# A minibinder against Escherichia coli YiaL

The target is the Escherichia coli protein YiaL. The site is a patch of strands and neighbouring loops, with hydrophobic and polar side chains flanked by charged ones.

Target sequence: MIFGHIAQPNPCRLPAAIEKALDFLRATDFNALEPGVVEIDGKNIYTQIIDLTTREAVVNRPEVHRRYIDIQFLAWGEEKIGIAIDTGNNKVSESLLEQRNIIFYHDSEHESFIEMIPGSYAIFFPQDVHRPGCIMQTASEIRKIVVKVALTALN

Starting binder sequence: MKKLTVILKFINGDMDETQKKQFVKQVEFLLKKFEESEDDEEIKEYIEIALDAFFSNFNLSVDIKVFIEEV

Structure prediction before any mutation:
């Protein structure tokens, strides 16, 4: 996984599709938008603007995405995200179809937490377990932007 | 003429009122994409991915089946 802030330049080159997603996040005033969908590059880069209230970590299940890179960006509020490397040892809660992208786990071994502030972003690859939407200090209303980058777009 | 059928089976949890309002925005967008699409397998996959992503943002487990048929 990569954890950064949109105001800071990335010191290393990322794949073009990820750089395009980061450029979109940097250039957009999400205060001026409503929850919904924004296309950046058709089906290759798909974006959802989501409003939610953070919850206790225990009620959120950790997840992995098999076919997409997941870029999560915090526009306002505060959020804690649980992170771990998928070792194959986590107990599966739901596997949402073999052709689908997502597996939920009951829990995540060796979990750490990252603290998201406005402008924070995290890039989750298929092996990165993440538990988003967790309370950092107190329950917070947040706006987050979730960008899906197709693995086939990383050429 | 094509008919789009989307079946949602909520395995764990259900949408609250705020989530339902945001879900309507997803559906409106996806219907426009369906009407514009010339490739049934491509739009089926797109709808599946978009809805999977939407429900996962709220930690909801939903089994999604998408069918497109000529009528």

The 71-residue binder meets the target mainly through two helices and the loop after the second. Structures and binding outcomes alike are computed, with no affinity measurements behind them. Each step edits the best binder so far, called the reference, and is compared with it.

Step 1. A53S changes a helix 2 alanine that rests against target K148. The design is predicted to bind more tightly and becomes the reference. Serine keeps that contact and hydrogen-bonds to target Q48, suggesting that a small polar group suits this spot.

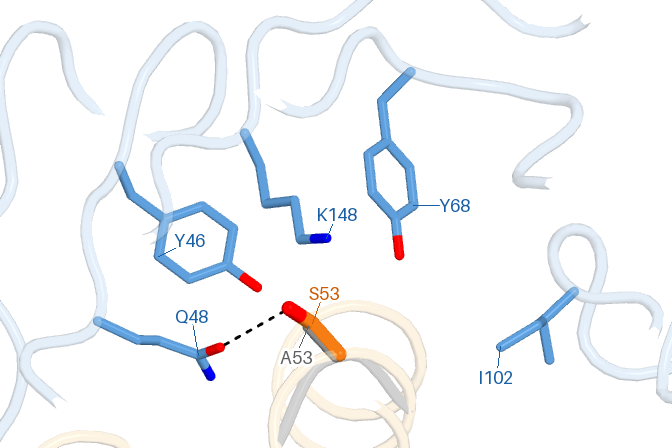
A53S near target Q48 and K148, with the old side chain gray, the new one orange and target residues blue. Each close-up shows one of several predicted models, with close polar atoms joined by dashes; the text goes by what most predictions agree on, which may be fewer bonds.

Step 2. N59D and S61G alter loop residues that both hydrogen-bond to target R61, while D63R replaces a residue grazing target Q99. Predicted affinity is lower. Binder D59 forms salt bridges with target R55 and R61, and binder R63 with target E98. These may not repay the loop's lost hydrogen bonds and glycine's added flexibility.

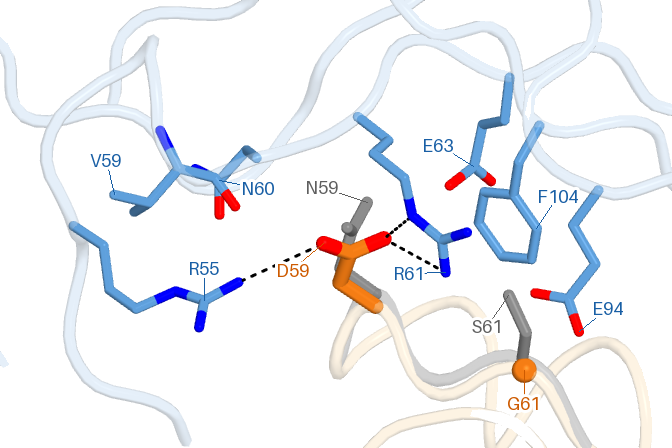
N59D and S61G beside target R55, R61 and E94.

Step 3. G13D changes a loop residue with no lasting target contact, and Q26H replaces a helix 1 glutamine hydrogen-bonded to target Q48. The modelled interaction gets weaker. Histidine lies against target G36, V37 and Q48 without that bond. The aspartate finds no steady partner, but losing glycine could strain the loop.

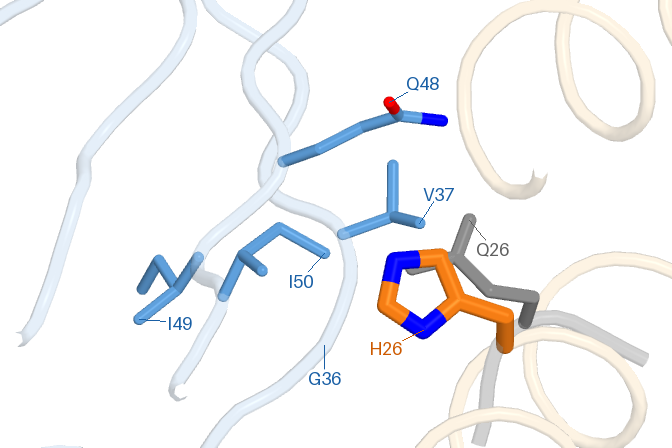
Q26H beside target G36, V37 and Q48.

Step 4. Q26H returns with K25P, at a lysine brushing target E34 to G36, and I49E, at an isoleucine against target Y68. Together they are predicted to be neutral, and the reference stays. Histidine sits as before, proline touches target G36, and glutamate adds bonds to target R67 and N101. Proline's tendency to disturb helices may cancel any gain.

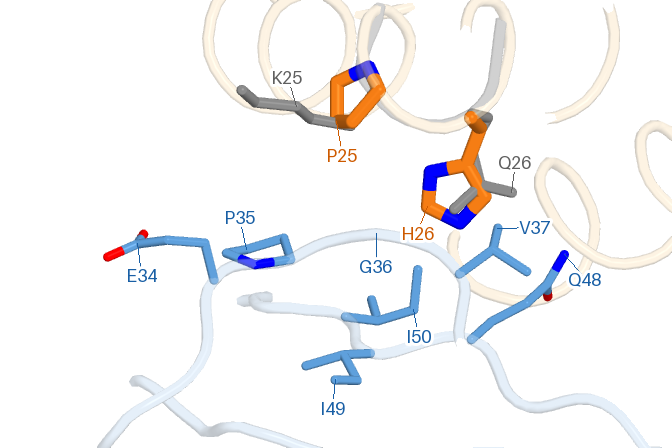
Q26H and K25P near target G36, V37 and Q48.

Step 5. Q26H now comes with I11L, at a loop residue touching target L96, and E42D, at a salt bridge to target K43. Predicted affinity is higher, and all three edits are kept. Histidine again covers target G36, V37 and Q48, aspartate preserves the bridge, and leucine makes only faint contact. New salt bridges from binder K25 and E45 to target E34 and K43 may contribute, but no single edit can be credited.

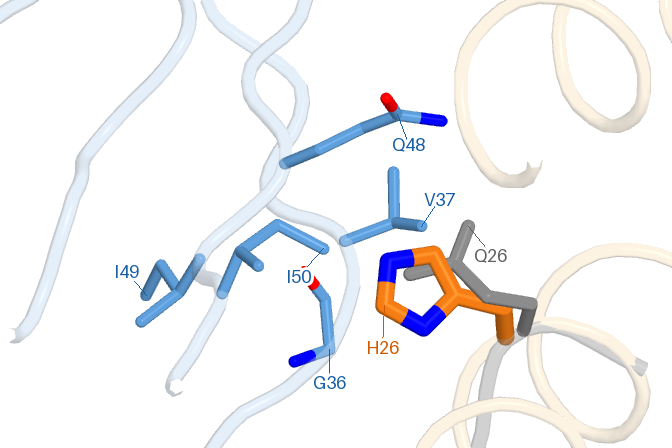
Q26H with target G36, V37 and Q48 to I50.

Step 6. H26Q removes the histidine from target G36, V37 and Q48, while A50F enlarges a helix 2 residue with a backbone hydrogen bond to target Q48. The pair is predicted to be deleterious. The binder shifts, placing phenylalanine on target G36 and V37 and glutamine on target P35 and D51, which binder Q22 leaves. The ring probably does not fit the earlier arrangement.

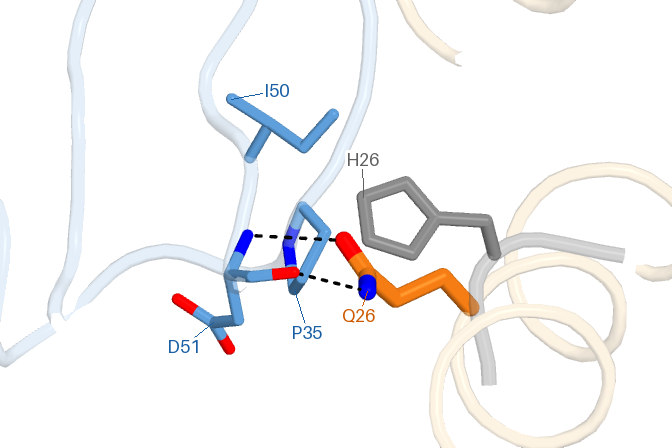
H26Q near target P35 and D51, with the old binder laid onto the new pose.

Step 7. A50F is combined with L11I, at a faint contact with target E94 and L96, and S53A, which removes a hydroxyl now bonded to target K148. This design is predicted to bind more weakly. Alanine touches target Q48, phenylalanine lands on target P35 to V37, and the binder moves again. The recurring shift points to the ring's bulk, although A50F is not tested alone.

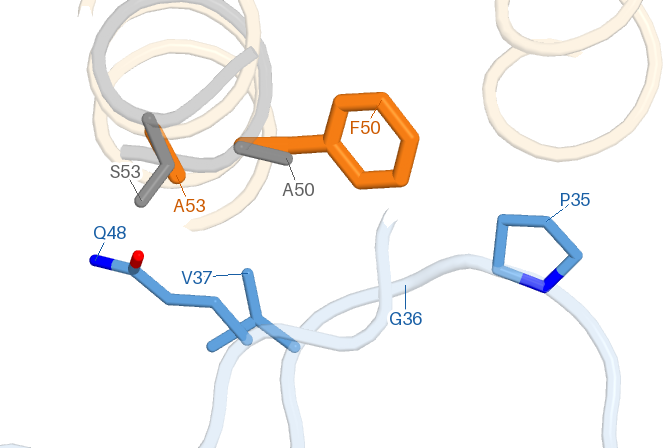
A50F and S53A near target P35 to V37 and Q48, with the old binder laid onto the new pose.

Step 8. E45D shortens a residue bridging target K43 and R67, S53Y replaces the serine bonded to target K148, and D63L changes a residue without a steady partner. The set is predicted to be harmful. Aspartate keeps only the bridge to target K43, while tyrosine reaches target Y46, N101 and K148. Binder Y46 loses contacts, so the new ring may crowd the interface.

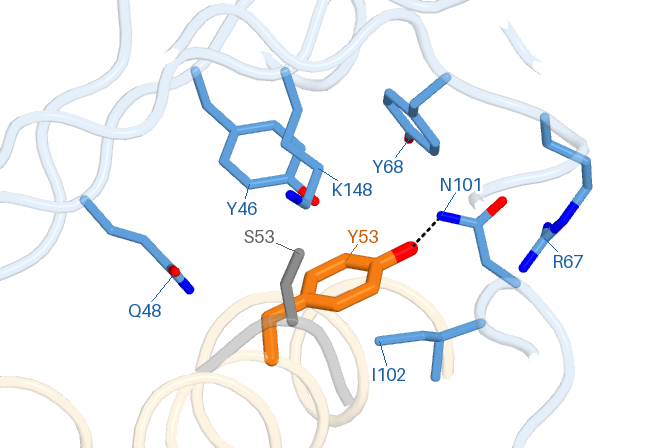
S53Y among target Y46, N101 and K148.

Step 9. I49E again replaces the isoleucine against target Y68, this time with I64V, at a strand position lacking steady contact. The modelled interaction gets slightly stronger, and both edits enter the reference. Glutamate still leans on target Y68 and adds a hydrogen bond to target N101, plausibly a better match for this polar edge.

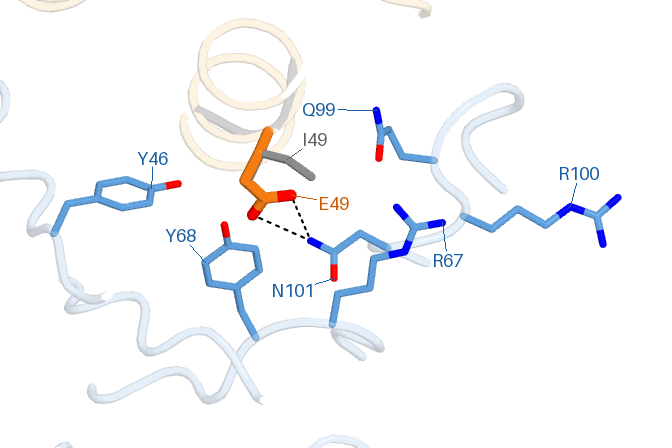
I49E beside target Y68 and N101.

Step 10. K33R changes a helix 1 lysine paired with target E39, while N12K and L60E alter loop residues that skim target R61. Predicted affinity is about the same, so none is kept. Arginine preserves the salt bridge and neither loop residue gains a firm partner, which may explain the lack of change.

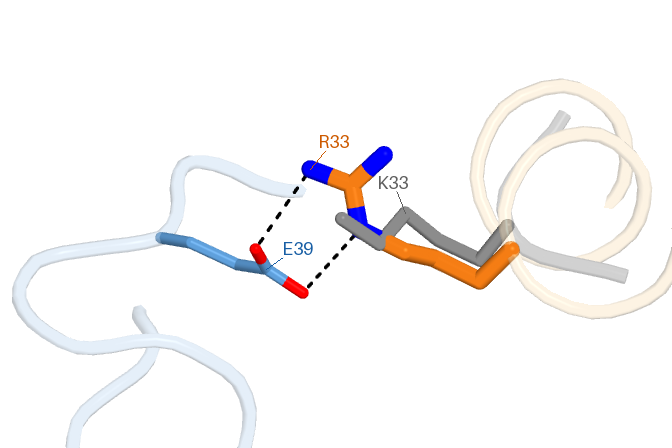
K33R opposite target E39.

Step 11. N57F replaces a helix 2 asparagine that hydrogen-bonds to target Q48 and touches target I50. The design is predicted to bind far more weakly. Phenylalanine reaches target I50, Q72, K144 and V146, but the hydrogen bond disappears, as does binder F54's backbone bond to target Q48. A compact polar fit apparently matters more here than added surface.

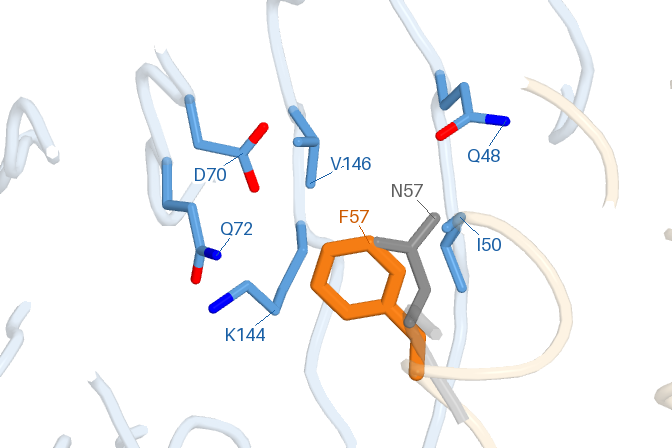
N57F among target Q48, I50, Q72, K144 and V146.

Step 12. E49S shortens the glutamate contacting target Y68 and N101, while L60V and D63M change residues with only glancing contacts. The modelled interaction weakens. Serine hydrogen-bonds to target Y46 and Y68 instead of N101, and the other two remain peripheral. The contacts offer no clear explanation.

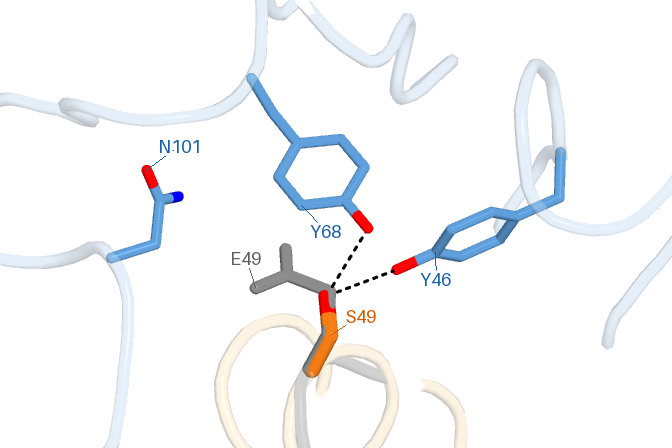
E49S near target Y46, Y68 and N101.

Step 13. Y46E replaces a helix 2 tyrosine that hydrogen-bonds to target E39 and lies against target K43 and Y46. Alongside it, L60D changes a residue skimming target R61 and F104. Predicted affinity is far lower. The aspartate stays marginal, while the glutamate puts negative charge beside target E39. Repulsion and lost aromatic packing are the likely causes.

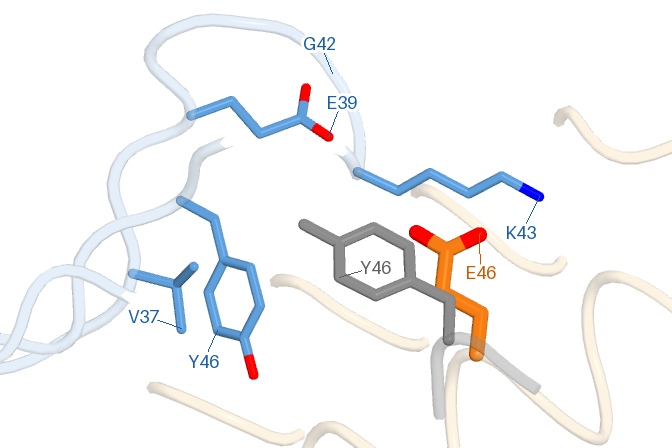
Binder Y46E beside target E39, K43 and Y46.

Step 14. H26L, K33Y and F58W replace the histidine on target G36, V37 and Q48, the lysine paired with target E39, and the phenylalanine on target I50 and L52. The combination is predicted to be strongly deleterious. Leucine touches only target V37, tyrosine trades the salt bridge for hydrogen bonds, and tryptophan extends onto target D51, which binder Q22 leaves. Lost charge pairing and crowding could both contribute.

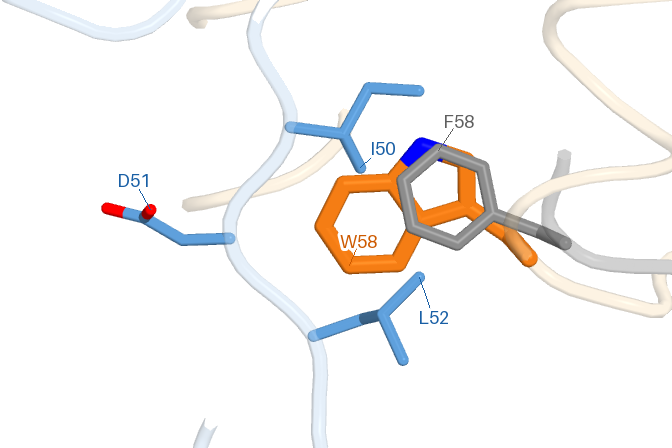
F58W against target I50, D51 and L52.

Step 15. H26S alone removes the ring covering target G36, V37 and Q48. The edit is predicted to be harmless, and the reference stands. Serine merely grazes target V37, so the histidine's packing seems dispensable.

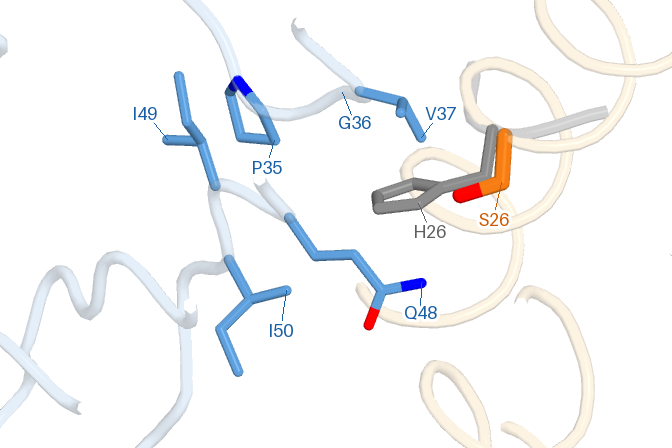
H26S near target G36, V37 and Q48.

Step 16. T18S and D40N change residues without steady target contacts, while A50V enlarges the alanine resting on target Y46. The design is predicted to bind more tightly, and all three carry forward. Valine retains that contact and the backbone bond to target Q48, while binder H26 and E49 gain hydrogen bonds to target Q48 and Y46. Valine may fill a space too small for phenylalanine, though its effect is not isolated.

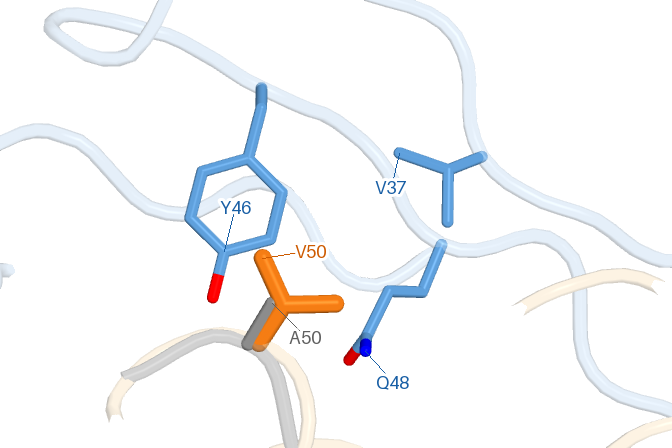
A50V among target V37, Y46 and Q48.

Step 17. Q22S shortens a helix 1 glutamine that touches target P35 and bonds to the backbone of target D51, and K33R again changes the partner of target E39. Predicted affinity is lower. Arginine keeps the salt bridge, but serine makes only faint contacts. Since K33R is tolerated in step 10, the lost glutamine is the likelier cause.

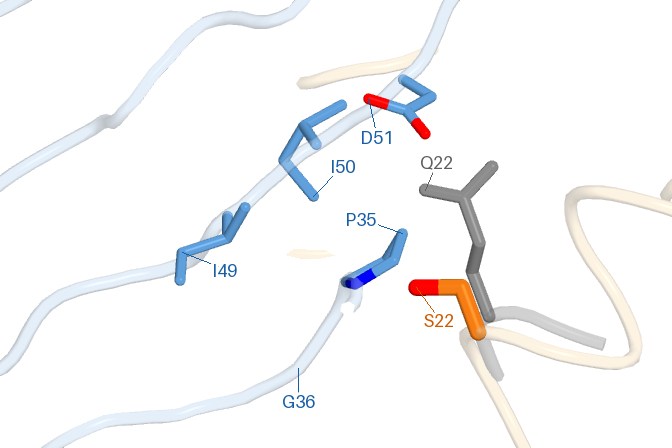
Q22S near target P35 and D51.

The best design comes from step 16 and is predicted to bind far more tightly than the start, with a confidently modelled interface. It carries I11L, T18S, Q26H, D40N, E42D, I49E, A50V, A53S and I64V.

Final binder sequence: MKKLTVILKFLNGDMDESQKKQFVKHVEFLLKKFEESEDNEDIKEYIEEVLDSFFSNFNLSVDVKVFIEEV

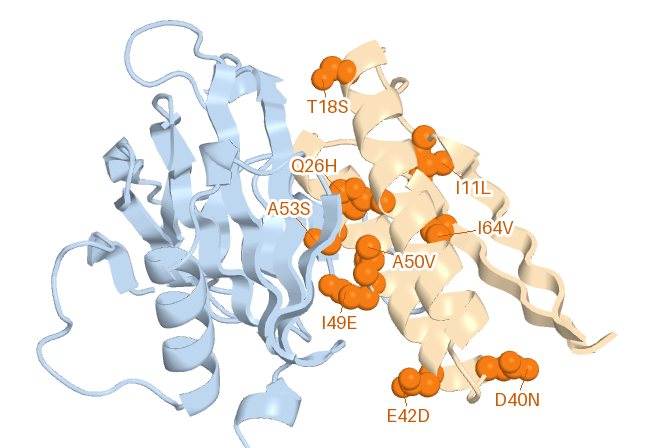
The final complex, with the target pale blue, the binder pale orange and side chains that differ from the start as orange spheres.

The predictions favor compact polar side chains at the centre, where binder S53 and N57 hydrogen-bond to target Q48. Single edits support both choices. Around them, combined edits point to a modest hydrophobic residue such as valine at binder position 50, tyrosine at 46 and, more tentatively, glutamate at 49. Binder F54 and F58 supply hydrophobic cover for target I50.

At the edges, the favored binder keeps Q22 reaching the target backbone, a positive residue at 33 facing target E39, and N59 and S61 hydrogen-bonding to target R61. Binder position 26 accepts histidine or serine. The predictions argue against aromatic rings at binder positions 50, 53 and 57, negative charge beside target E39, and giving up established hydrogen bonds merely to add contact area.